# A nanobody against ribosomal protein S18-alanine N-acetyltransferase

An arginine on one of the target's helices marks this site, with glutamates and small hydrophobic residues further along the helix and a tryptophan on a nearby strand. The target is ribosomal protein S18-alanine N-acetyltransferase from an unclassified Polynucleobacter, and the binder is a nanobody. All structures and binding effects here are computed from modelled interfaces, not measured.

Target sequence: MSMQLADLDAVLAIESESHIHPWTRGNFSDSLAAAHWAYCIRPNLDQGKETPGTFLDSHALWAYCILYPAVDELHLLNITVAPKLRKLGLGARIMEAIEGVAAQQKMPRIILEVRATNEPAYALYKKLGYEQIGTRKGYYPANPETGTREDAIVMAKSIKLES

Starting nanobody: EVKLVESGGGLVQPGGSLRLSCAASGSISNPNIMGWYRQTPGKQRDLVADISSQKSTRYGDSVKGRFTISRDNTKNTVYLQMNSLKPEDTAVYYCYGLSIFSGVYWGQGTQVTVSS

In silico complex, binder last:
Amino acid sequence: MSMQLADLDAVLAIESESHIHPWTRGNFSDSLAAAHWAYCIRPNLDQGKETPGTFLDSHALWAYCILYPAVDELHLLNITVAPKLRKLGLGARIMEAIEGVAAQQKMPRIILEVRATNEPAYALYKKLGYEQIGTRKGYYPANPETGTREDAIVMAKSIKLES
Amino acid sequence: EVKLVESGGGLVQPGGSLRLSCAASGSISNPNIMGWYRQTPGKQRDLVADISSQKSTRYGDSVKGRFTISRDNTKNTVYLQMNSLKPEDTAVYYCYGLSIFSGVYWGQGTQVTVSS
Repeated sequence: MSMQLADLDAVLAIESESHIHPWTRGNFSDSLAAAHWAYCIRPNLDQGKETPGTFLDSHALWAYCILYPAVDELHLLNITVAPKLRKLGLGARIMEAIEGVAAQQKMPRIILEVRATNEPAYALYKKLGYEQIGTRKGYYPANPETGTREDAIVMAKSIKLES
Repeated sequence: EVKLVESGGGLVQPGGSLRLSCAASGSISNPNIMGWYRQTPGKQRDLVADISSQKSTRYGDSVKGRFTISRDNTKNTVYLQMNSLKPEDTAVYYCYGLSIFSGVYWGQGTQVTVSS
């Protein structure tokens, strides 16, 4: 589902819980104005049927992502899963879905940045076949606890294209 | 409206086999990911298996080697062959589909019971 301005309250609530340096409302609204590919992942609520009523459906928003399509690579700018849903491996499945989009759009590579200190995210990307290709020193804003800027690890994965 | 329709559950003896199927119908054709989670009484819900539209598969650790997931994209249907079933496999099995464009869909669940 395409992210809209009306989604930003829910997005920011999760963003502020999920990151030491959360994106601001302005960052998200700038991505929407730039025509980045921005998606919200929600359970479908219009079923009119019994669902597993408490199967983690207490969250209206499960996850979101921001993608930037360059000429020959897809940049993953933000991917975030609601905290209660992280133990279900939803992050890995969303990454696989994004890789499917890259293949369909003839983009042979996905590139992303992750904080050097975000070991869970780094480990996930390694497990999914991403490889470190560089480091950007001082890329992230200063950590409130240390007062120093943080490096980004740049990772990429080659994508088998669809015919 | 997207609808997931599950079939194939039931009662089986230990060591037996079952085959689950789940068909996606409605406006979504070919979800990026299809598969199953299961919930056992008193436990958290666990990934059983899923498969991408490009046939990339994933399995939960407890079912590797015993369960096989497959997918027919022309029928928007996913199949789970469950072999060497154990009492620990007793659960409600929920089909799910994920589309980055249209969200997450769940089936109503089908009971699998492995009992002597």

Numbering runs sequentially along each chain, not by an antibody scheme. Every mutation is made in the binder and compared with the baseline, the best design so far.

## Round 1: F101L

F101L changes a CDR3 residue whose ring rests against target Y39 and V101 and whose backbone hydrogen-bonds to that of target M1. Predicted affinity drops sharply, and the variant cannot be placed reliably on the target. Leucine is still hydrophobic, so the likely loss is the broad, flat aromatic surface. The baseline stays.

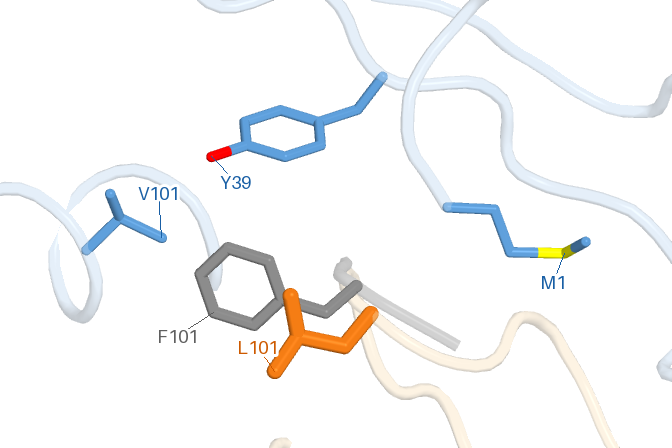
F101L beside target M1, Y39 and V101, with the old side chain gray, the new one orange and target residues blue. In every panel, a dashed line is a polar contact in that particular model; the text goes by what most predictions agree on, which may be fewer bonds.

## Round 2: N32S/V104I

N32, in CDR1, lies against target A97. V104, in CDR3, touches target W62 and makes backbone hydrogen bonds with target R42 and N44. N32S/V104I is expected to worsen binding greatly and is set aside. No dependable pose emerges. Isoleucine may crowd the space beside W62, but either mutation could be responsible.

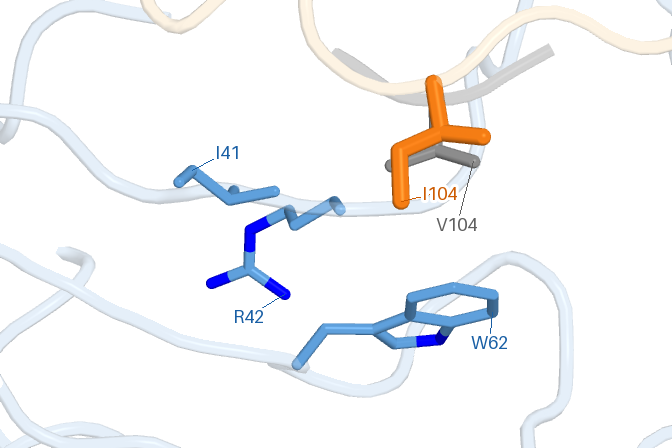
V104I beside target I41, R42 and W62.

## Round 3: V104A/Y105F

This pair trims V104, the contact with target W62, and removes the hydroxyl from CDR3 Y105, which lies along target N44 and hydrogen-bonds to it. Introduced together, the mutations leave predicted affinity badly compromised, and neither is kept. The binding mode is uncertain. Lost hydrophobic contact, a lost hydrogen bond or both could account for this.

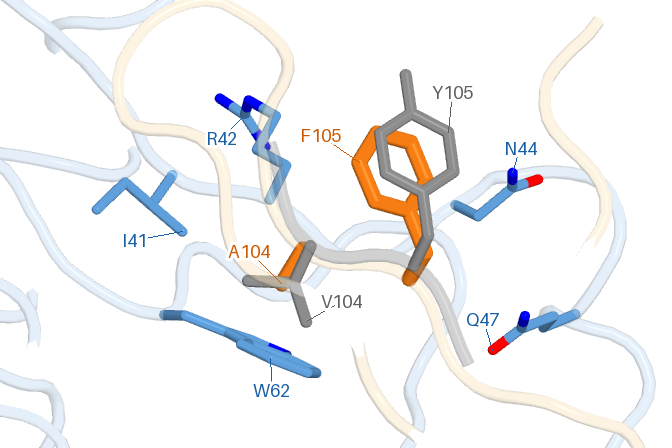
V104A/Y105F beside target I41, R42, N44, Q47 and W62.

## Round 4: I33V/V104P

I33, in CDR1, only grazes target R93 and E96, while V104 pairs its backbone with target R42 and N44. Should I33V/V104P be made, recognition is predicted to deteriorate severely, so the baseline holds. The model finds no convincing placement. Proline has no amide hydrogen to donate and could disrupt the backbone pairing, though I33V may also contribute.

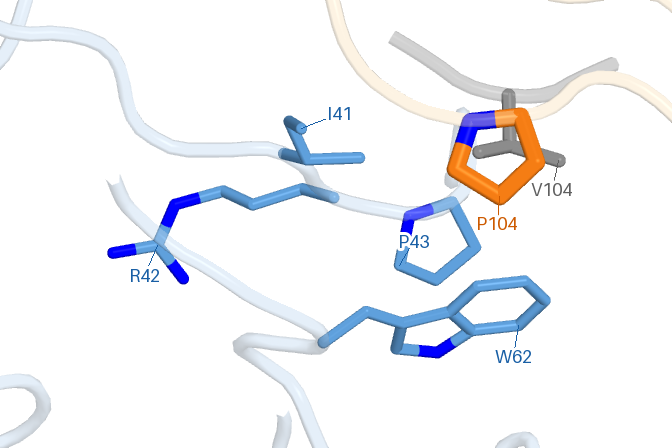
V104P, overlaid on the baseline pose, beside target I41, R42, P43 and W62.

## Round 5: N32I/V104H

Here a hydrophobic side chain replaces N32 next to target A97, and a polar ring replaces V104 next to target W62. The N32I/V104H variant is computed to bind far worse and is dropped. Its pose is unresolved. Histidine may fit poorly in the valine's space, but its effect cannot be separated from that of N32I.

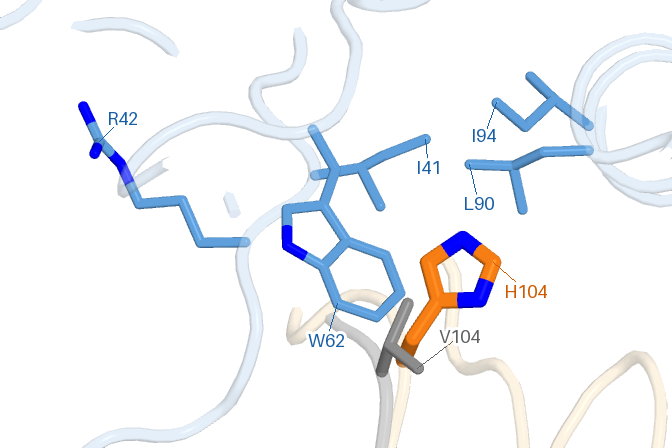
V104H, overlaid on the baseline pose, beside target I41, R42, W62, L90 and I94.

## Round 6: Q54K/G103N

Q54, in CDR2, makes only glancing contact with target G100 and E162, as does CDR3 G103 with target M1, R42 and N44. Predicted affinity falls steeply for Q54K/G103N, which is discarded. No trustworthy complex is obtained, and such faint original contacts explain little. One possibility is that CDR3 needs glycine's small size or backbone freedom here.

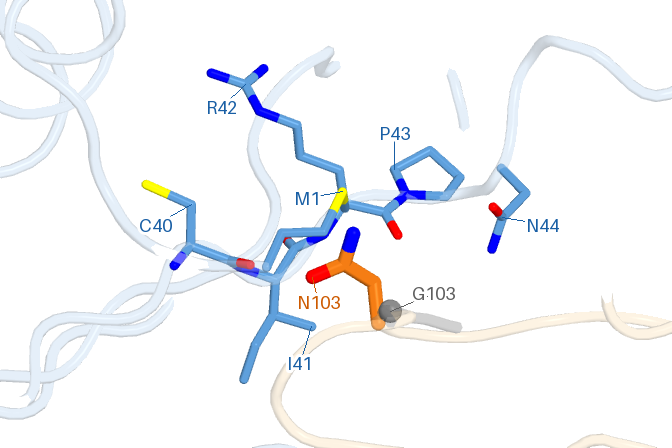
G103N, overlaid on the baseline pose, beside target M1, C40, I41, R42, P43 and N44.

## Round 7: Y105H

Y105H shortens the aromatic side chain that leans on target N44 and hydrogen-bonds to it. The mutation is expected to worsen binding, and tyrosine stays. The variant's position on the target is uncertain. Histidine can form hydrogen bonds, but probably cannot match tyrosine's reach and contact area.

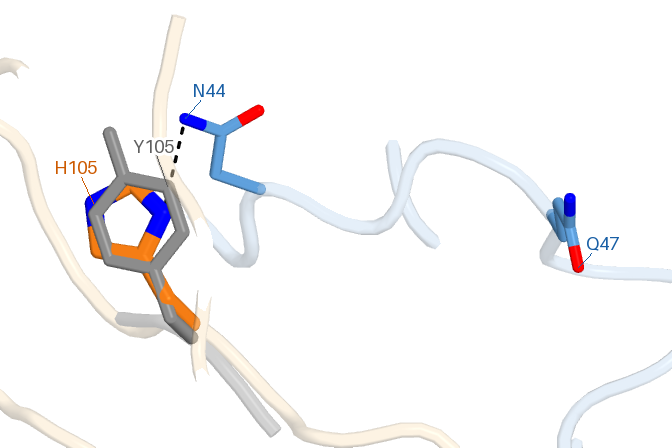
Y105H beside target N44 and Q47.

## Round 8: I33L/D50G

I33 brushes target R93 and E96, and CDR2 D50 sits against that arginine in a salt bridge. With I33L/D50G introduced, modelled affinity is heavily compromised, and the pair is rejected. No stable placement is found. Removing the carboxylate that partners R93 is the more obvious suspect, although I33L is not tested alone.

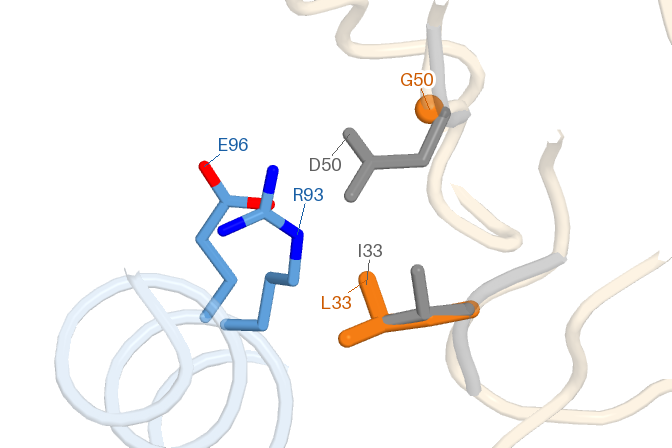
I33L/D50G, overlaid on the baseline pose, beside target R93 and E96.

## Round 9: Y96Q/V104S

Binder Y96, at the base of CDR3, lightly touches target R93, and V104 meets target W62. Should both become polar through Y96Q/V104S, recognition is predicted to deteriorate greatly, leaving the baseline unchanged. The pose cannot be established. Serine offers the tryptophan little hydrophobic surface, and losing the tyrosine might also unsettle the loop.

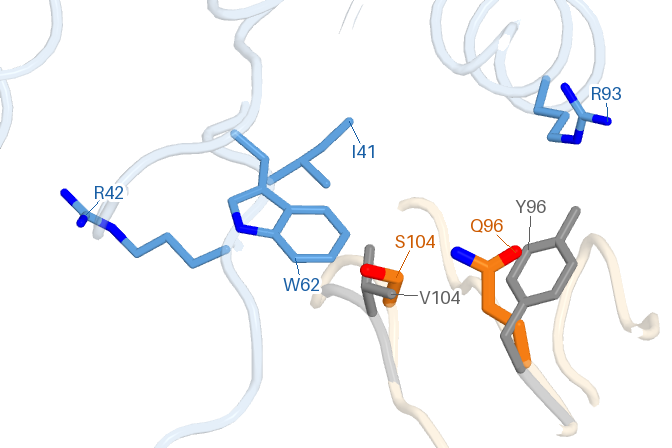
Y96Q/V104S, overlaid on the baseline pose, beside target I41, R42, W62 and R93.

## Round 10: N32E/K55G

N32 contacts target A97, whereas CDR2 K55 has no lasting contact with the target. The N32E/K55G variant is predicted to bind better and becomes the baseline.

E32 reaches both A97 and V101 on the target helix, while G55 remains out of contact. Elsewhere, binder S56 gains a hydrogen bond to target E96, binder I100 gains contact with target A97 and V101, and binder W106 leaves target W62. Glutamate's longer aliphatic stem may cover the helix better, or glycine may let CDR2 settle differently. Neither mutation can take the credit alone.

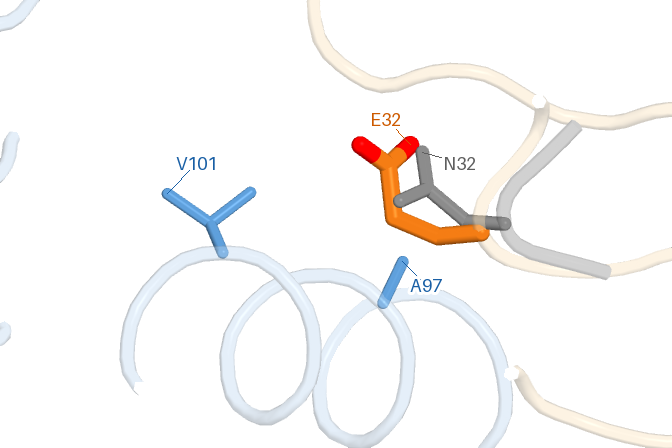
N32E beside target A97 and V101.

## Round 11: D50T/R58V

In this baseline, D50 forms its salt bridge with target R93. CDR2 R58 lies against the same arginine, despite their like charges, and hydrogen-bonds to the backbone of target L88. Predicted affinity is far lower for D50T/R58V, and both original residues stay. No credible pose results. Any relief from repulsion is probably outweighed by losing the salt bridge and hydrogen bond.

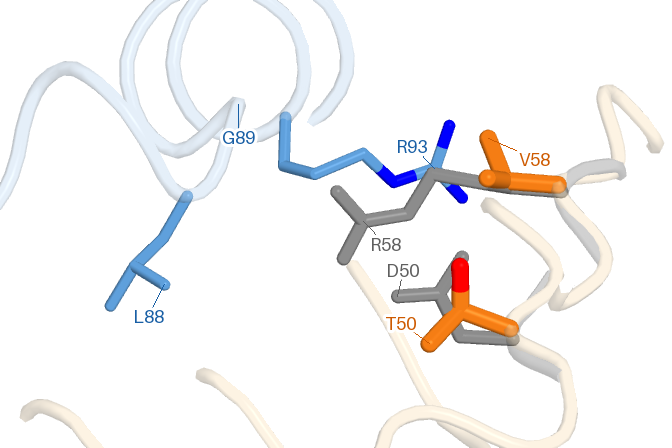
D50T/R58V, overlaid on the baseline pose, beside target L88, G89 and R93.

## Round 12: I100Y/V104E

CDR3 I100 nestles among target Y39, A97 and V101, with a backbone hydrogen bond to target M1. V104 still meets target W62 and pairs with target R42 and N44. I100Y/V104E is expected to weaken binding drastically and is not retained. The complex is poorly defined. Tyrosine may be too bulky for its space, and glutamate brings charge to a hydrophobic contact; either could suffice.

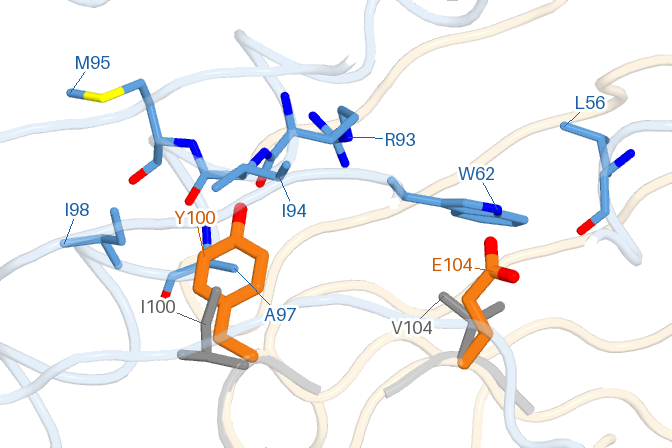
I100Y/V104E, overlaid on the baseline pose, beside target L56, W62, R93, I94, M95, A97 and I98.

## Round 13: R58D

R58D reverses the charge of the residue that flanks target R93 and hydrogen-bonds to the backbone of target L88. Once it is introduced, predicted affinity is compromised, so arginine remains.

D58 does form a salt bridge with R93, but the L88 bond disappears and binder I100 loses contact with target V101. Arginine's reach and hydrogen-bond donors seem to be worth more here than a complementary charge, perhaps because binder D50 already partners R93.

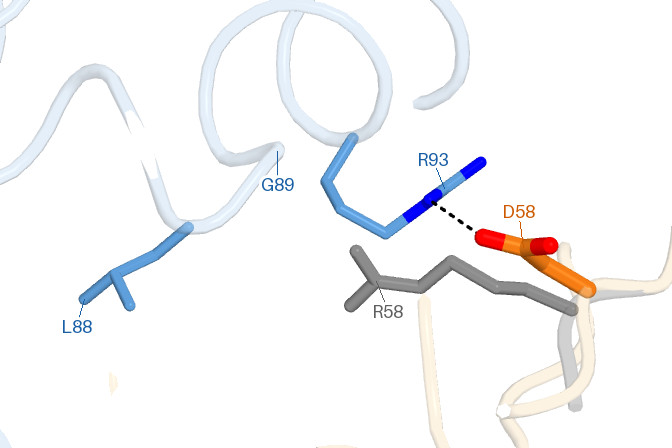
R58D beside target L88, G89 and R93.

## Round 14: N30R/S53T

CDR1 N30 makes no persistent target contact, and CDR2 S53 skims target G100 and E162. Should N30R/S53T be made, recognition is predicted to improve, and the pair joins the baseline.

R30 forms a salt bridge with target E162, while T53 keeps the same light contacts as serine. A long cation reaching the acidic tail of the target is the likelier explanation, though the two mutations are not separated.

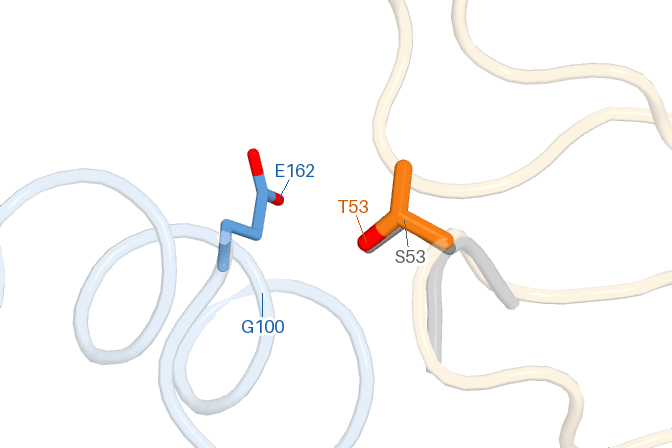
S53T beside target G100 and E162.

## Round 15: D50N/I100V

D50N neutralizes the salt-bridge partner of target R93. I100V shortens the side chain lodged among target Y39, A97 and V101. This variant is computed to bind far worse and is dropped. Its placement is unreliable. Both changes look conservative, but one probably costs an ionic interaction and the other some hydrophobic contact, in unknown proportions.

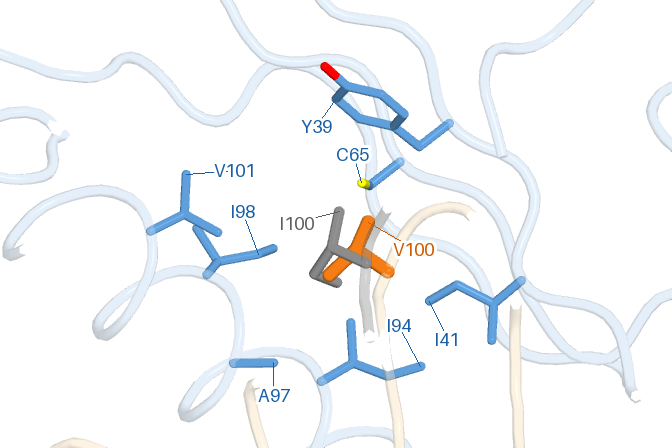
I100V, overlaid on the baseline pose, beside target Y39, I41, C65, I94, A97, I98 and V101.

## Round 16: Q54R

Q54R replaces a CDR2 glutamine that now hydrogen-bonds to the backbone of target K160. Predicted affinity rises, and the mutation is carried forward.

R54 forms salt bridges with target E96 and E99 and lies against E99 and G100, although it also approaches the positive target K157. Binder S52 takes over the hydrogen bond to E96 from S56, and both serines rest against that glutamate. Binder I100 loses its backbone bond to target M1.

Pairing with the helix's acidic face probably outweighs these costs. Lysine at position 54 fared badly in round 6, but alongside G103N and in an earlier baseline, so that result does not show positive charge to be unwelcome.

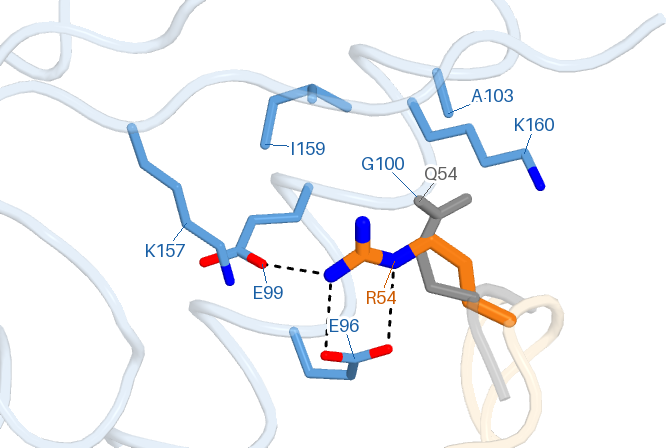
Q54R beside target E96, E99, G100, A103, K157, I159 and K160.

## The resulting design

The best design carries N30R/N32E/S53T/Q54R/K55G. It is predicted to bind far better than the starting nanobody, and its interface is modelled with confidence.

Final nanobody: EVKLVESGGGLVQPGGSLRLSCAASGSISRPEIMGWYRQTPGKQRDLVADISTRGSTRYGDSVKGRFTISRDNTKNTVYLQMNSLKPEDTAVYYCYGLSIFSGVYWGQGTQVTVSS

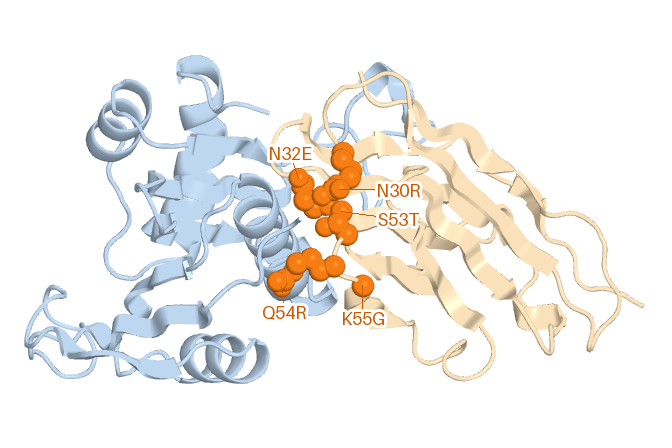
The whole final complex, with the target pale blue, the binder pale orange and side chains that differ from the start as orange spheres.

## What this target wants from a binder

The predictions favor a charged, polar CDR2 along the target helix. Binder D50 supplies the acid for target R93, R58 a long donor for the target L88 backbone, and R54 a cation for target E96 and E99, with small hydroxyls at binder 52 and 56. In CDR1, they favor R30 toward target E162 and E32 across target A97 and V101, though each arrived with a companion mutation.

They also favor leaving CDR3 intact. That means isoleucine at 100 and phenylalanine at 101 for the hydrophobic patch around target Y39, glycine at 103, valine at 104 beside target W62 with its backbone paired to R42 and N44, and tyrosine at 105 along target N44.

The clearest mutations to avoid are F101L, Y105H and R58D, each predicted to weaken binding on its own. Every variant altering binder D50, I100 or V104 also fares far worse in the models, but always with a second mutation, so those preferences are less certain. As R58D shows, the predictions do not necessarily favor a new salt bridge when it displaces existing contacts.